# Nanobody changes against an archaeal Lrp/AsnC regulator

The surface covered by this nanobody consisted of a helix and a neighbouring β-strand on an Lrp/AsnC family transcriptional regulator from a Candidatus Bathyarchaeota archaeon. All structures and shifts in binding described here came from computation, not experiment.

Target sequence: MLSRQINGYKKGLKMLVILNVFVDQKKGDKVVKELSKLPEIKDIYEVVGECDLIALASVNDMGEFREFLKNKALSIKGVKSAVTMVVSHIYKKDGKTTYE

Starting nanobody: QVQLVESGGGLVQAGGSLRLSCAASGRTDDLRLYGWFRQAQGKEREFVATIIRSLGITYYTNSVKGRFTISRDDATNTVYLQMNSLKPEDTAIYYCAAARWVLLGEGPLPSDIDYWGQGTQVTVSS

This is the structural model for those sequences.
Amino acid sequence: MLSRQINGYKKGLKMLVILNVFVDQKKGDKVVKELSKLPEIKDIYEVVGECDLIALASVNDMGEFREFLKNKALSIKGVKSAVTMVVSHIYKKDGKTTYE
Amino acid sequence: QVQLVESGGGLVQAGGSLRLSCAASGRTDDLRLYGWFRQAQGKEREFVATIIRSLGITYYTNSVKGRFTISRDDATNTVYLQMNSLKPEDTAIYYCAAARWVLLGEGPLPSDIDYWGQGTQVTVSS
């Protein structure tokens, strides 16, 4: 169980949020195309599971995330809903152990 | 296209109990979060309790923990707020709320909510 929950509160560091995105099956390709245009979106994965896409978003703070989600991500035609969670700490990324 | 209809508000003495109900109808398949907010006179609308669909995870604001319980009946698509040990400070208009998205680990802001009920008054007298 991870005990840290405020890794993103450091000044100058981006806050990372994982988005579990549910999409209209007929619009999956269009949703991926539109999400790919958003600079806040760093990664997009199509998955086998209960959601359709997992995306990683990078923002400055929670207020910016809420505006991004409501005004950009959820506004894309074909996006039905999202379950989101803040990354509290990164232990390893791209095969490399991180400083924190 | 989603309608939320509250019931169960009213006047009660301190220490008493009330049960609020919220019937959700319409296009509810995309909803991930149901909850209750309240607004006391002269104050901002504040989060009270939320329940995450499918996961059953609940969150409560600190002032109601141990006294209020949120639940959902899947068969009737109805959300309940059981309010026990009521205090005059609980006096407010209570709103049912629902949203297409959720942030796990904390309660929603009013701006996160897609659909609101009309509100039901709860008045707790001393």
């Amino acid at each position: 169980m991870l005990s840290r929950q405020i890794n993103g509160y450091k000044k100058g560091l981006k806050m990372l949020v994982i988005l579990n995105v549910f999409v209209d099956q007929k619009k999956g390709d269009k949703v991926v195309k539109e999400l790919s245009k958003l600079p806040e979106i760093k990664d997009i994965y199509e998955v086998v599971g209960e959601c359709d896409l997992i995306a990683l978003a990078s923002v400055n703070d929670m207020g910016e995330f809420r505006e991004f989600l409501k005004n950009k991500a959820l506004s894309i035609k074909g996006v039905k809903s999202a379950v989101t969670m803040v990354v509290s700490h990164i232990y390893k990324k791209d095969g490399k152990t991180t400083y924190e | 296209q989603v309608q939320l209809v509250e019931s169960g508000g009213g006047l009660v003495q301190a220490g008493g109990s009330l049960r609020l109900s919220c019937a959700a109808s319409g296009r509810t398949d995309d909803l991930r979060l149901y909850g209750w907010f309240r607004q006391a006179q002269g104050k901002e609308r504040e989060f009270v309790a939320t329940i995450i669909r499918s996961l059953g995870i609940t969150y409560y604001t600190n002032s109601v923990k141990g006294r209020f319980t949120i639940s959902r009946d899947d068969a009737t698509n109805t959300v309940y707020l059981q309010m026990n040990s009521l205090k005059p400070e609980d006096t407010a208009i209570y709103y049912c709320a629902a949203a297409r998205w959720v942030l796990l680990g904390e309660g929603p802001l009013p701006s996160d909510i897609d659909y609101w009920g009309q509100g039901t008054q709860v008045t707790v007298s001393s």

Numbering runs sequentially along each chain, without an antibody scheme. At the start, the binder's CDR3 residues R100 to L104 lay along the target's strand, K80 to V86, and reached toward the helical residues M62, R66, L69 and L74. In CDR1, D30 and R32 met the strand, with R32 also touching the target's F22. Each trial was built on the best design so far, called the current lead.

## Trial 1: V102Y

Set against the starting design, the V102Y variant was predicted to bind far more weakly. In CDR3, V102 had rested against the target's V83 and formed backbone hydrogen bonds with A82 and T84. Tyrosine lost the A82 bond, and the binder's R32 and L104 both came away from V83, suggesting that the ring disturbed the fit along the strand. Valine stayed.

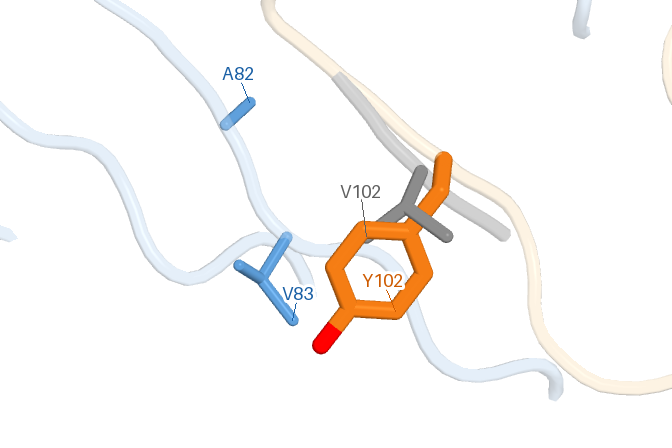
V102Y near target A82 and V83, with the old side chain in gray, the new one in orange and target residues in blue. In every panel, a dashed line is a polar contact in that particular model; the text follows the consensus of the predictions, so the two can differ.

## Trial 2: G107P

The predicted effect of G107P on binding was an improvement. This CDR3 glycine had no lasting target contact, and proline only grazed the target's R66. However, the binder's W101 gained contact with K70, and its E106 with M62. Proline restricts the backbone, so it may have steadied the loop in a useful shape. This variant became the current lead.

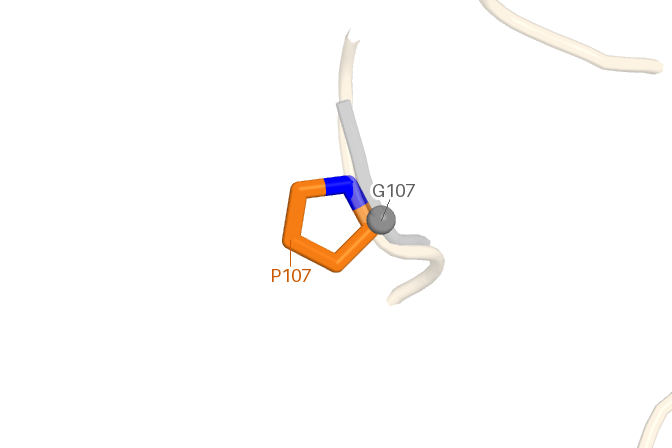
G107P, with no target residue near enough to be drawn.

## Trial 3: L104R

With L104R, predicted binding dropped steeply. Arginine kept leucine's contacts with the target's V83 and M85 and its backbone bond to T84, so lost contacts did not explain the result. Placing a charge against these nonpolar side chains was a plausible cost. The change was discarded.

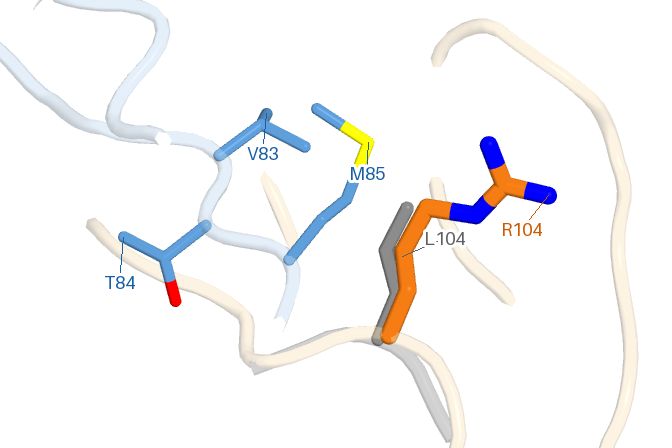
L104R beside target V83, T84 and M85.

## Trial 4: D30S and L31I

For the variant with D30S and L31I in CDR1, binding was expected to stay about the same. Serine touched the target's K80 as aspartate had, and neither residue at 31 made steady contact. The binder's D29 gained a salt bridge to K80, while R100 left S81 and W101 left K70, shifts that may have offset one another. Neither change was kept.

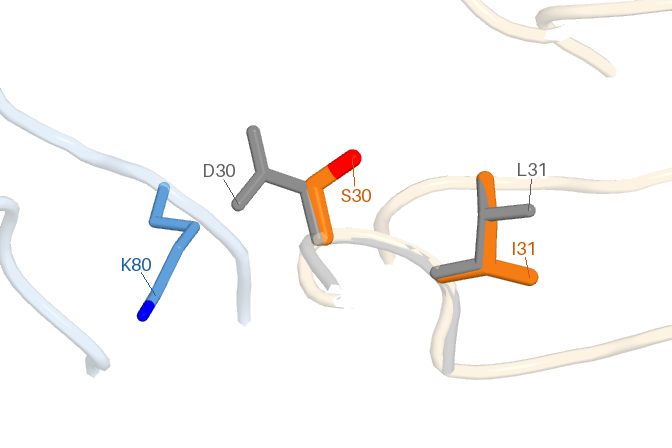
D30S and L31I, shown with target K80.

## Trial 5: V102H

Relative to the current lead, V102H greatly weakened the modelled association. Like tyrosine, histidine stayed against the target's V83 but lost the backbone bond to A82, and the binder's L104 again left V83. A new salt bridge from the binder's R27 to the target's D24 evidently did not compensate. The ring appeared to fit poorly, and valine remained.

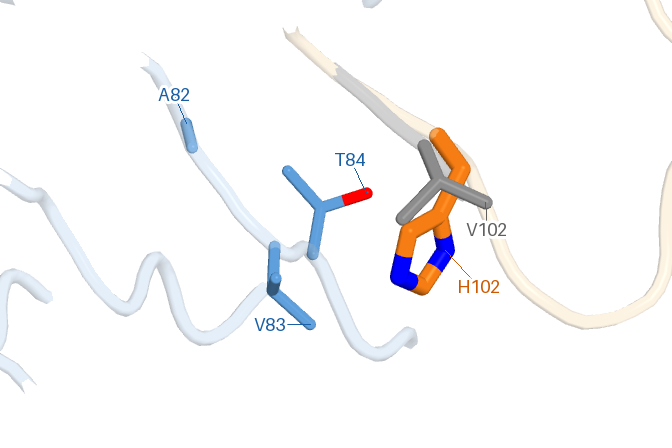
V102H with target A82, V83 and T84.

## Trial 6: R100K and L109N

The variant carrying R100K and L109N was predicted to be far inferior to the current lead. R100 had lain against the target's L74 and hydrogen-bonded to the backbone of L74, V79 and K80. Lysine kept the charge but lost these interactions, probably because it lacks arginine's broad array of hydrogen-bond donors. Asparagine at 109 also retained little of leucine's contact with the target's R66. Either change could have caused the loss, and both were dropped.

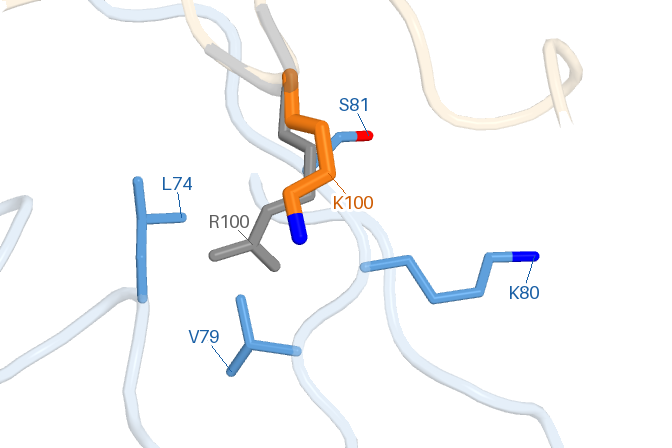
R100K with target L74, V79, K80 and S81.

## Trial 7: R100Y and L103F

Together, R100Y and L103F reduced computed binding. Tyrosine also gave up arginine's side-chain bonds to the target backbone and its contact with L74. Phenylalanine at 103 kept leucine's contacts with the target's M62 and T84 and added F65 and V86, while the binder's D30 gained bonds to K80 and S81. These gains may have softened the loss at 100, but the effects could not be separated. The current lead stood.

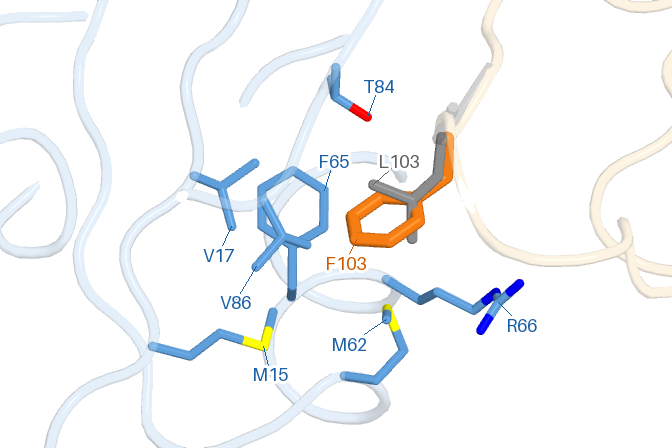
L103F among target M15, V17, M62, F65, R66, T84 and V86.

## Trial 8: L103Y

Given L103Y, modelled binding fell sharply. Leucine had spanned the target's M62 on the helix and T84 on the strand. Tyrosine traded T84 for R66, and the binder's R100 lost contact with L74. A long ring with a polar tip seemed ill suited to this largely nonpolar site, and it was not kept.

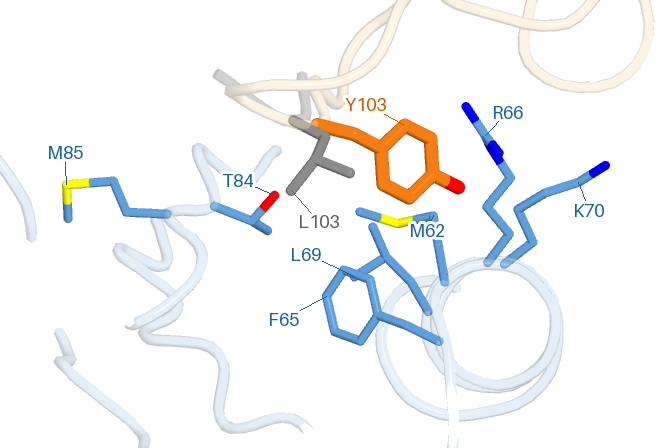
L103Y with target M62, F65, R66, L69, K70, T84 and M85.

## Trial 9: R32F

For the R32F variant, binding was predicted to deteriorate. Phenylalanine preserved this CDR1 position's contacts with the target's F22, S81 and V83, but could not make arginine's hydrogen bond to S81. The rigid ring apparently offered too little in exchange, so arginine stayed.

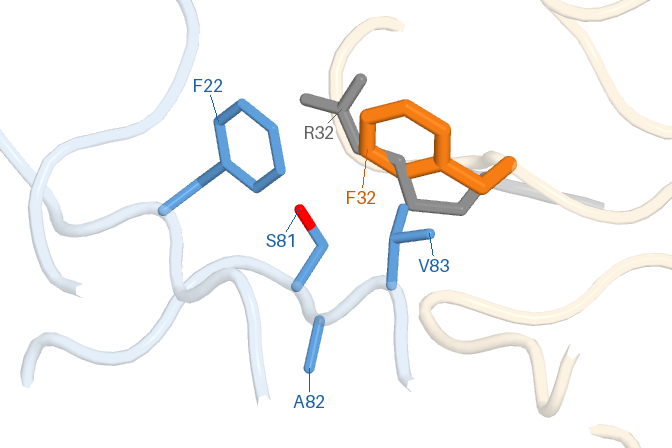
R32F beside target F22, S81, A82 and V83.

## Trial 10: V102I

Compared with the current lead, V102I greatly weakened the predicted association. Isoleucine retained the contact with the target's V83 and the backbone bonds to A82 and T84, so the contacts gave no explanation. Taken with tyrosine and histidine, the result suggested little room for anything larger than valine. The change was set aside.

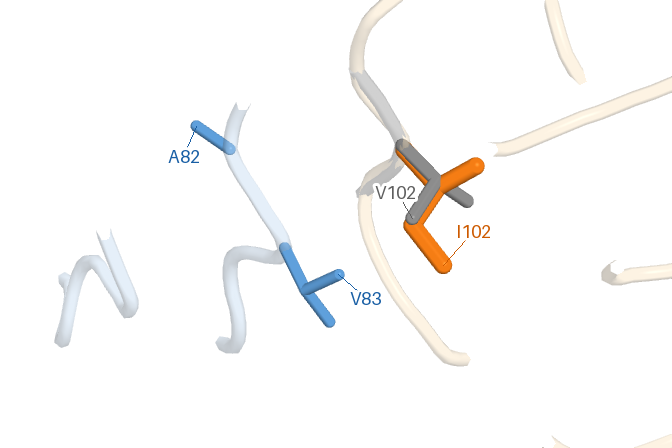
V102I next to target A82 and V83.

## Trial 11: L104H

Against the current lead, the L104H variant was computed to bind much less well. Histidine held the backbone bond to the target's T84 and the contact with M85, but lost V83. As with arginine, a polar side chain seemed a poor replacement on this hydrophobic patch. Leucine remained.

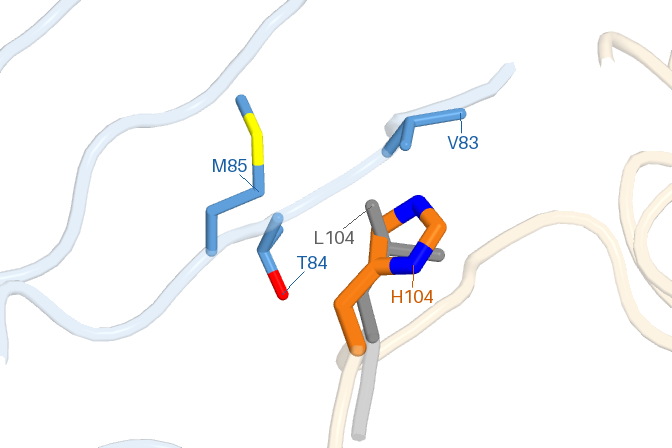
L104H with target V83, T84 and M85.

## Trial 12: R32Y

The effect of R32Y on predicted binding was a large reduction. Tyrosine touched the target's F22, S81 and V83 but did not replace arginine's hydrogen bond to S81. Its contacts matched those of phenylalanine and left the heavier loss unexplained, although an unpaired hydroxyl might have contributed. It was not carried forward.

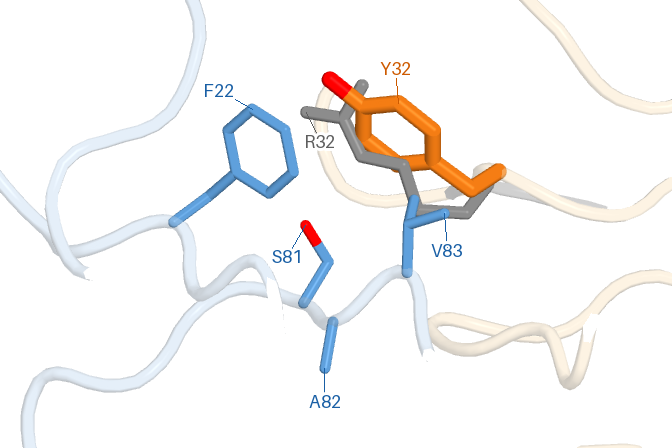
R32Y beside target F22, S81, A82 and V83.

## Trial 13: L103I and E106F

With L103I and E106F, predicted binding rose. Isoleucine at 103 kept the target's M62 and exchanged T84 for F65 and R66 on the helix. At 106, where glutamate had touched only M62, phenylalanine reached both M62 and V86. Better nonpolar coverage of helix and strand was a likely reason, though neither change was tried alone. Both entered the current lead.

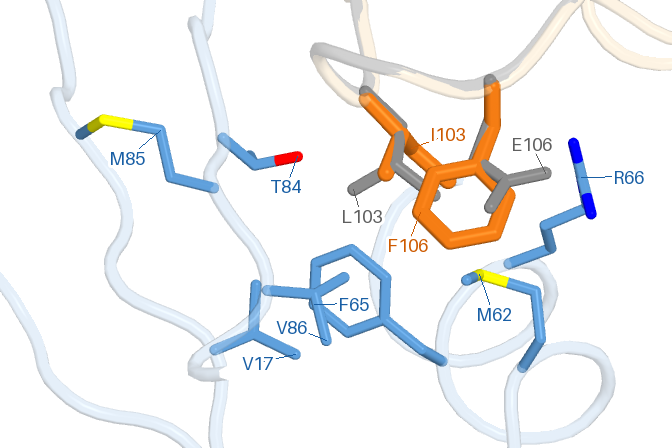
L103I and E106F with target V17, M62, F65, R66, T84, M85 and V86.

## Trial 14: W101F

For the W101F variant, binding was expected to remain essentially unchanged. The smaller ring lost the target's R66 but still met L69, K70, L74 and A82, and the binder's S111 gained a hydrogen bond to K70. Tryptophan's extra bulk thus appeared dispensable. With no clear gain, the current lead kept W101.

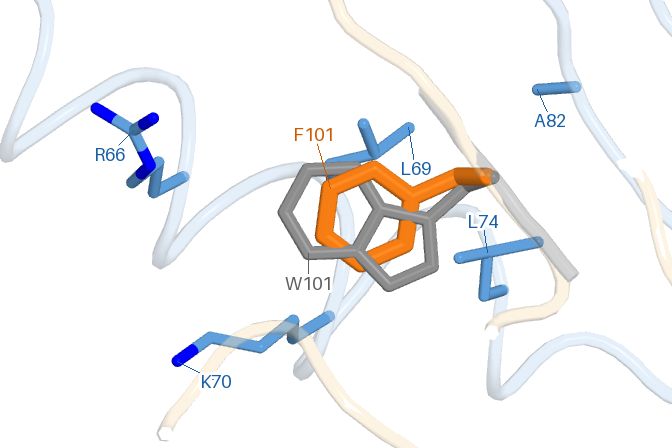
W101F with target R66, L69, K70, L74 and A82.

## Trial 15: R100Q and I103S

Relative to the current lead, R100Q with I103S severely weakened the computed association. Glutamine still bonded to the target's K80 backbone, but lost arginine's bonds to L74 and V79. Serine gave up isoleucine's contacts with F65 and R66 and only brushed M62, T84 and V86. The binder's F106 also left M62, and P107 lost a backbone bond that the current lead made to R66. Both polar anchoring and nonpolar contact had thinned, so neither change could be singled out, and neither was kept.

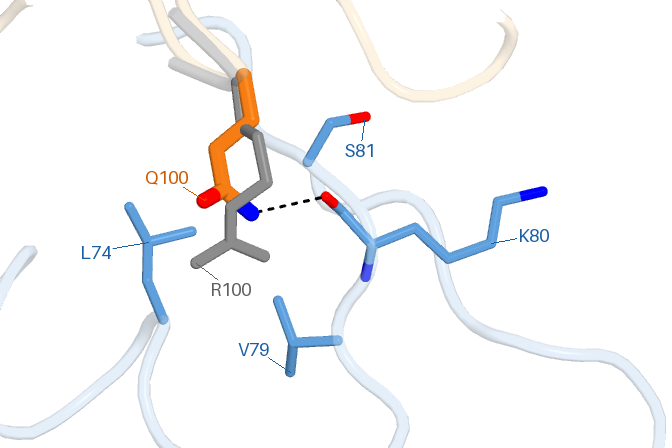
R100Q with target L74, V79, K80 and S81.

## Trial 16: R32V and D112Q

The variant with R32V and D112Q was about level with the current lead in predicted binding. Valine at 32 touched only the target's V83, giving up F22 and S81. In CDR3, glutamine at 112 replaced aspartate's salt bridge to R66 with a hydrogen bond. Neither original residue seemed essential, although a gain at one site could have hidden a loss at the other. The current lead was retained.

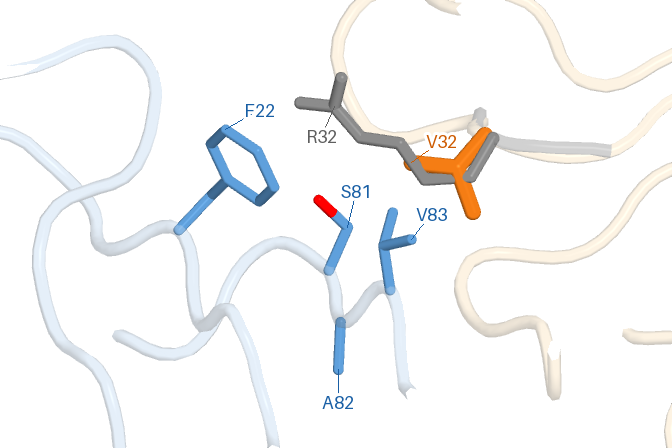
R32V near target F22, S81, A82 and V83.

## Trial 17: R32D

The modelled effect of R32D was a steep reduction in binding. Aspartate lost the hydrogen bond to the target's S81 and made only glancing contact with F22, S81 and V83. The binder's D30 came near the like-charged D24 of the target, while R100, W101 and P107 lost interactions with S81, A82 and R66, respectively. A short acidic side chain probably suited neither the nonpolar surface nor the nearby negative charge. It was discarded.

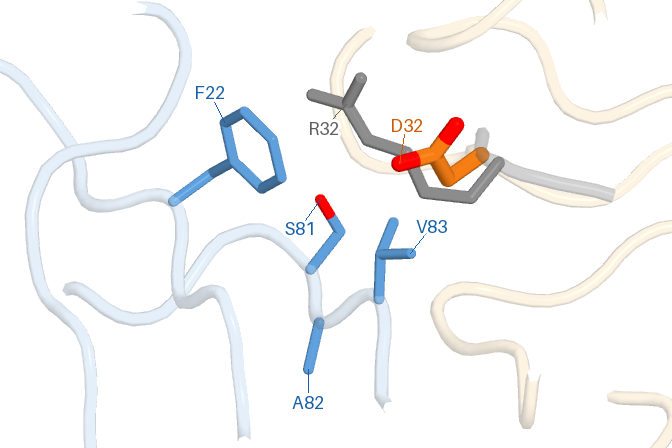
R32D near target F22, S81, A82 and V83.

## Trial 18: R32I and W101F

Given R32I and W101F, computed binding increased. Isoleucine lay against the target's S81 and V83, without arginine's hydrogen bond or its contact with F22. Phenylalanine at 101 kept L69 and A82 but left R66, K70 and L74. The binder's D29 gained a salt bridge to K80, and R100 lost contact with S81.

Because W101F alone had been neutral on the same lead, the gain pointed to R32I, by itself or in combination. A compact, branched hydrophobic side chain may have fitted the strand better than the rings or charged groups tried there. The pair was carried into the current lead.

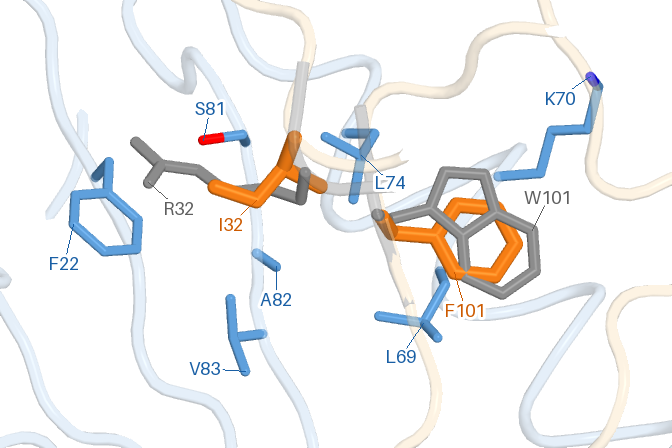
W101F and R32I with target F22, L69, K70, L74, S81, A82 and V83.

## Trial 19: F101M and L109A

For the variant with F101M and L109A, binding was predicted to hold roughly steady. Methionine kept the target's L69 and exchanged A82 for K70 and L74, while alanine at 109 still touched R66. The binder's R100 regained S81 and I113 formed a backbone bond to K70, but D29 lost its salt bridge to K80. Both positions appeared to tolerate other nonpolar residues, at least together. Neither change was adopted.

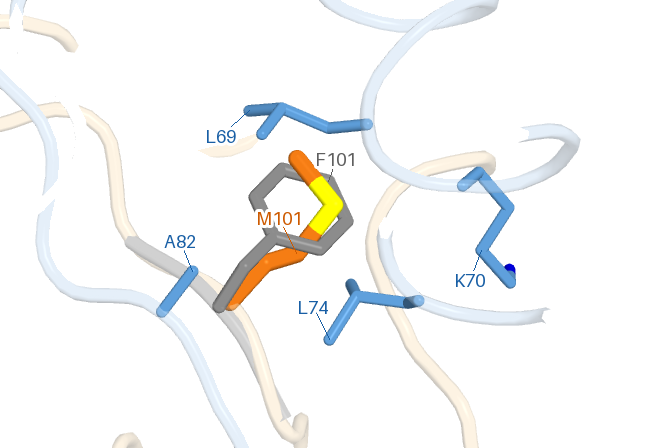
F101M with target L69, K70, L74 and A82.

## The resulting design

The best design was the lead from trial 18, carrying R32I, W101F, L103I, E106F and G107P. It was predicted to bind far better than the starting nanobody, and its interface was modelled with confidence.

Final nanobody: QVQLVESGGGLVQAGGSLRLSCAASGRTDDLILYGWFRQAQGKEREFVATIIRSLGITYYTNSVKGRFTISRDDATNTVYLQMNSLKPEDTAIYYCAAARFVILGFPPLPSDIDYWGQGTQVTVSS

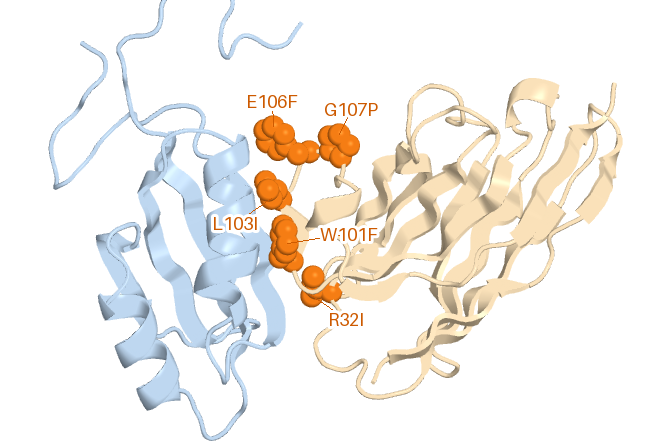
The whole final complex, with the target in pale blue, the binder in pale orange and side chains that differ from the start as orange spheres.

## What the predictions favored

The predictions favored a CDR3 whose residues 100 to 104 paired with the target's strand through backbone bonds at A82 and T84. Valine at 102 and leucine at 104 were preferred against the target's V83 and M85. Larger residues at 102, even isoleucine, and polar or charged ones at 104 were heavily penalized. Arginine at 100, bonded to the target backbone at L74, V79 and K80, also looked worth keeping: every variant lacking it scored behind its lead, though each carried a second change.

Toward the target's helix, the models favored isoleucine at 103 together with phenylalanine at 106, covering M62, F65 and nearby V86, and proline at 107, probably for loop shape. Tyrosine at 103 was strongly disfavored. Position 101 accepted tryptophan, phenylalanine or, alongside L109A, methionine against the target's L69.

In CDR1, the predictions favored a branched aliphatic residue at 32 against the target's V83, with isoleucine in the best design, and argued against aromatic rings or aspartate there. Salt bridges from the binder's D29 to K80 and D112 to R66 bordered the final interface, but variants lacking either one held level in predicted binding.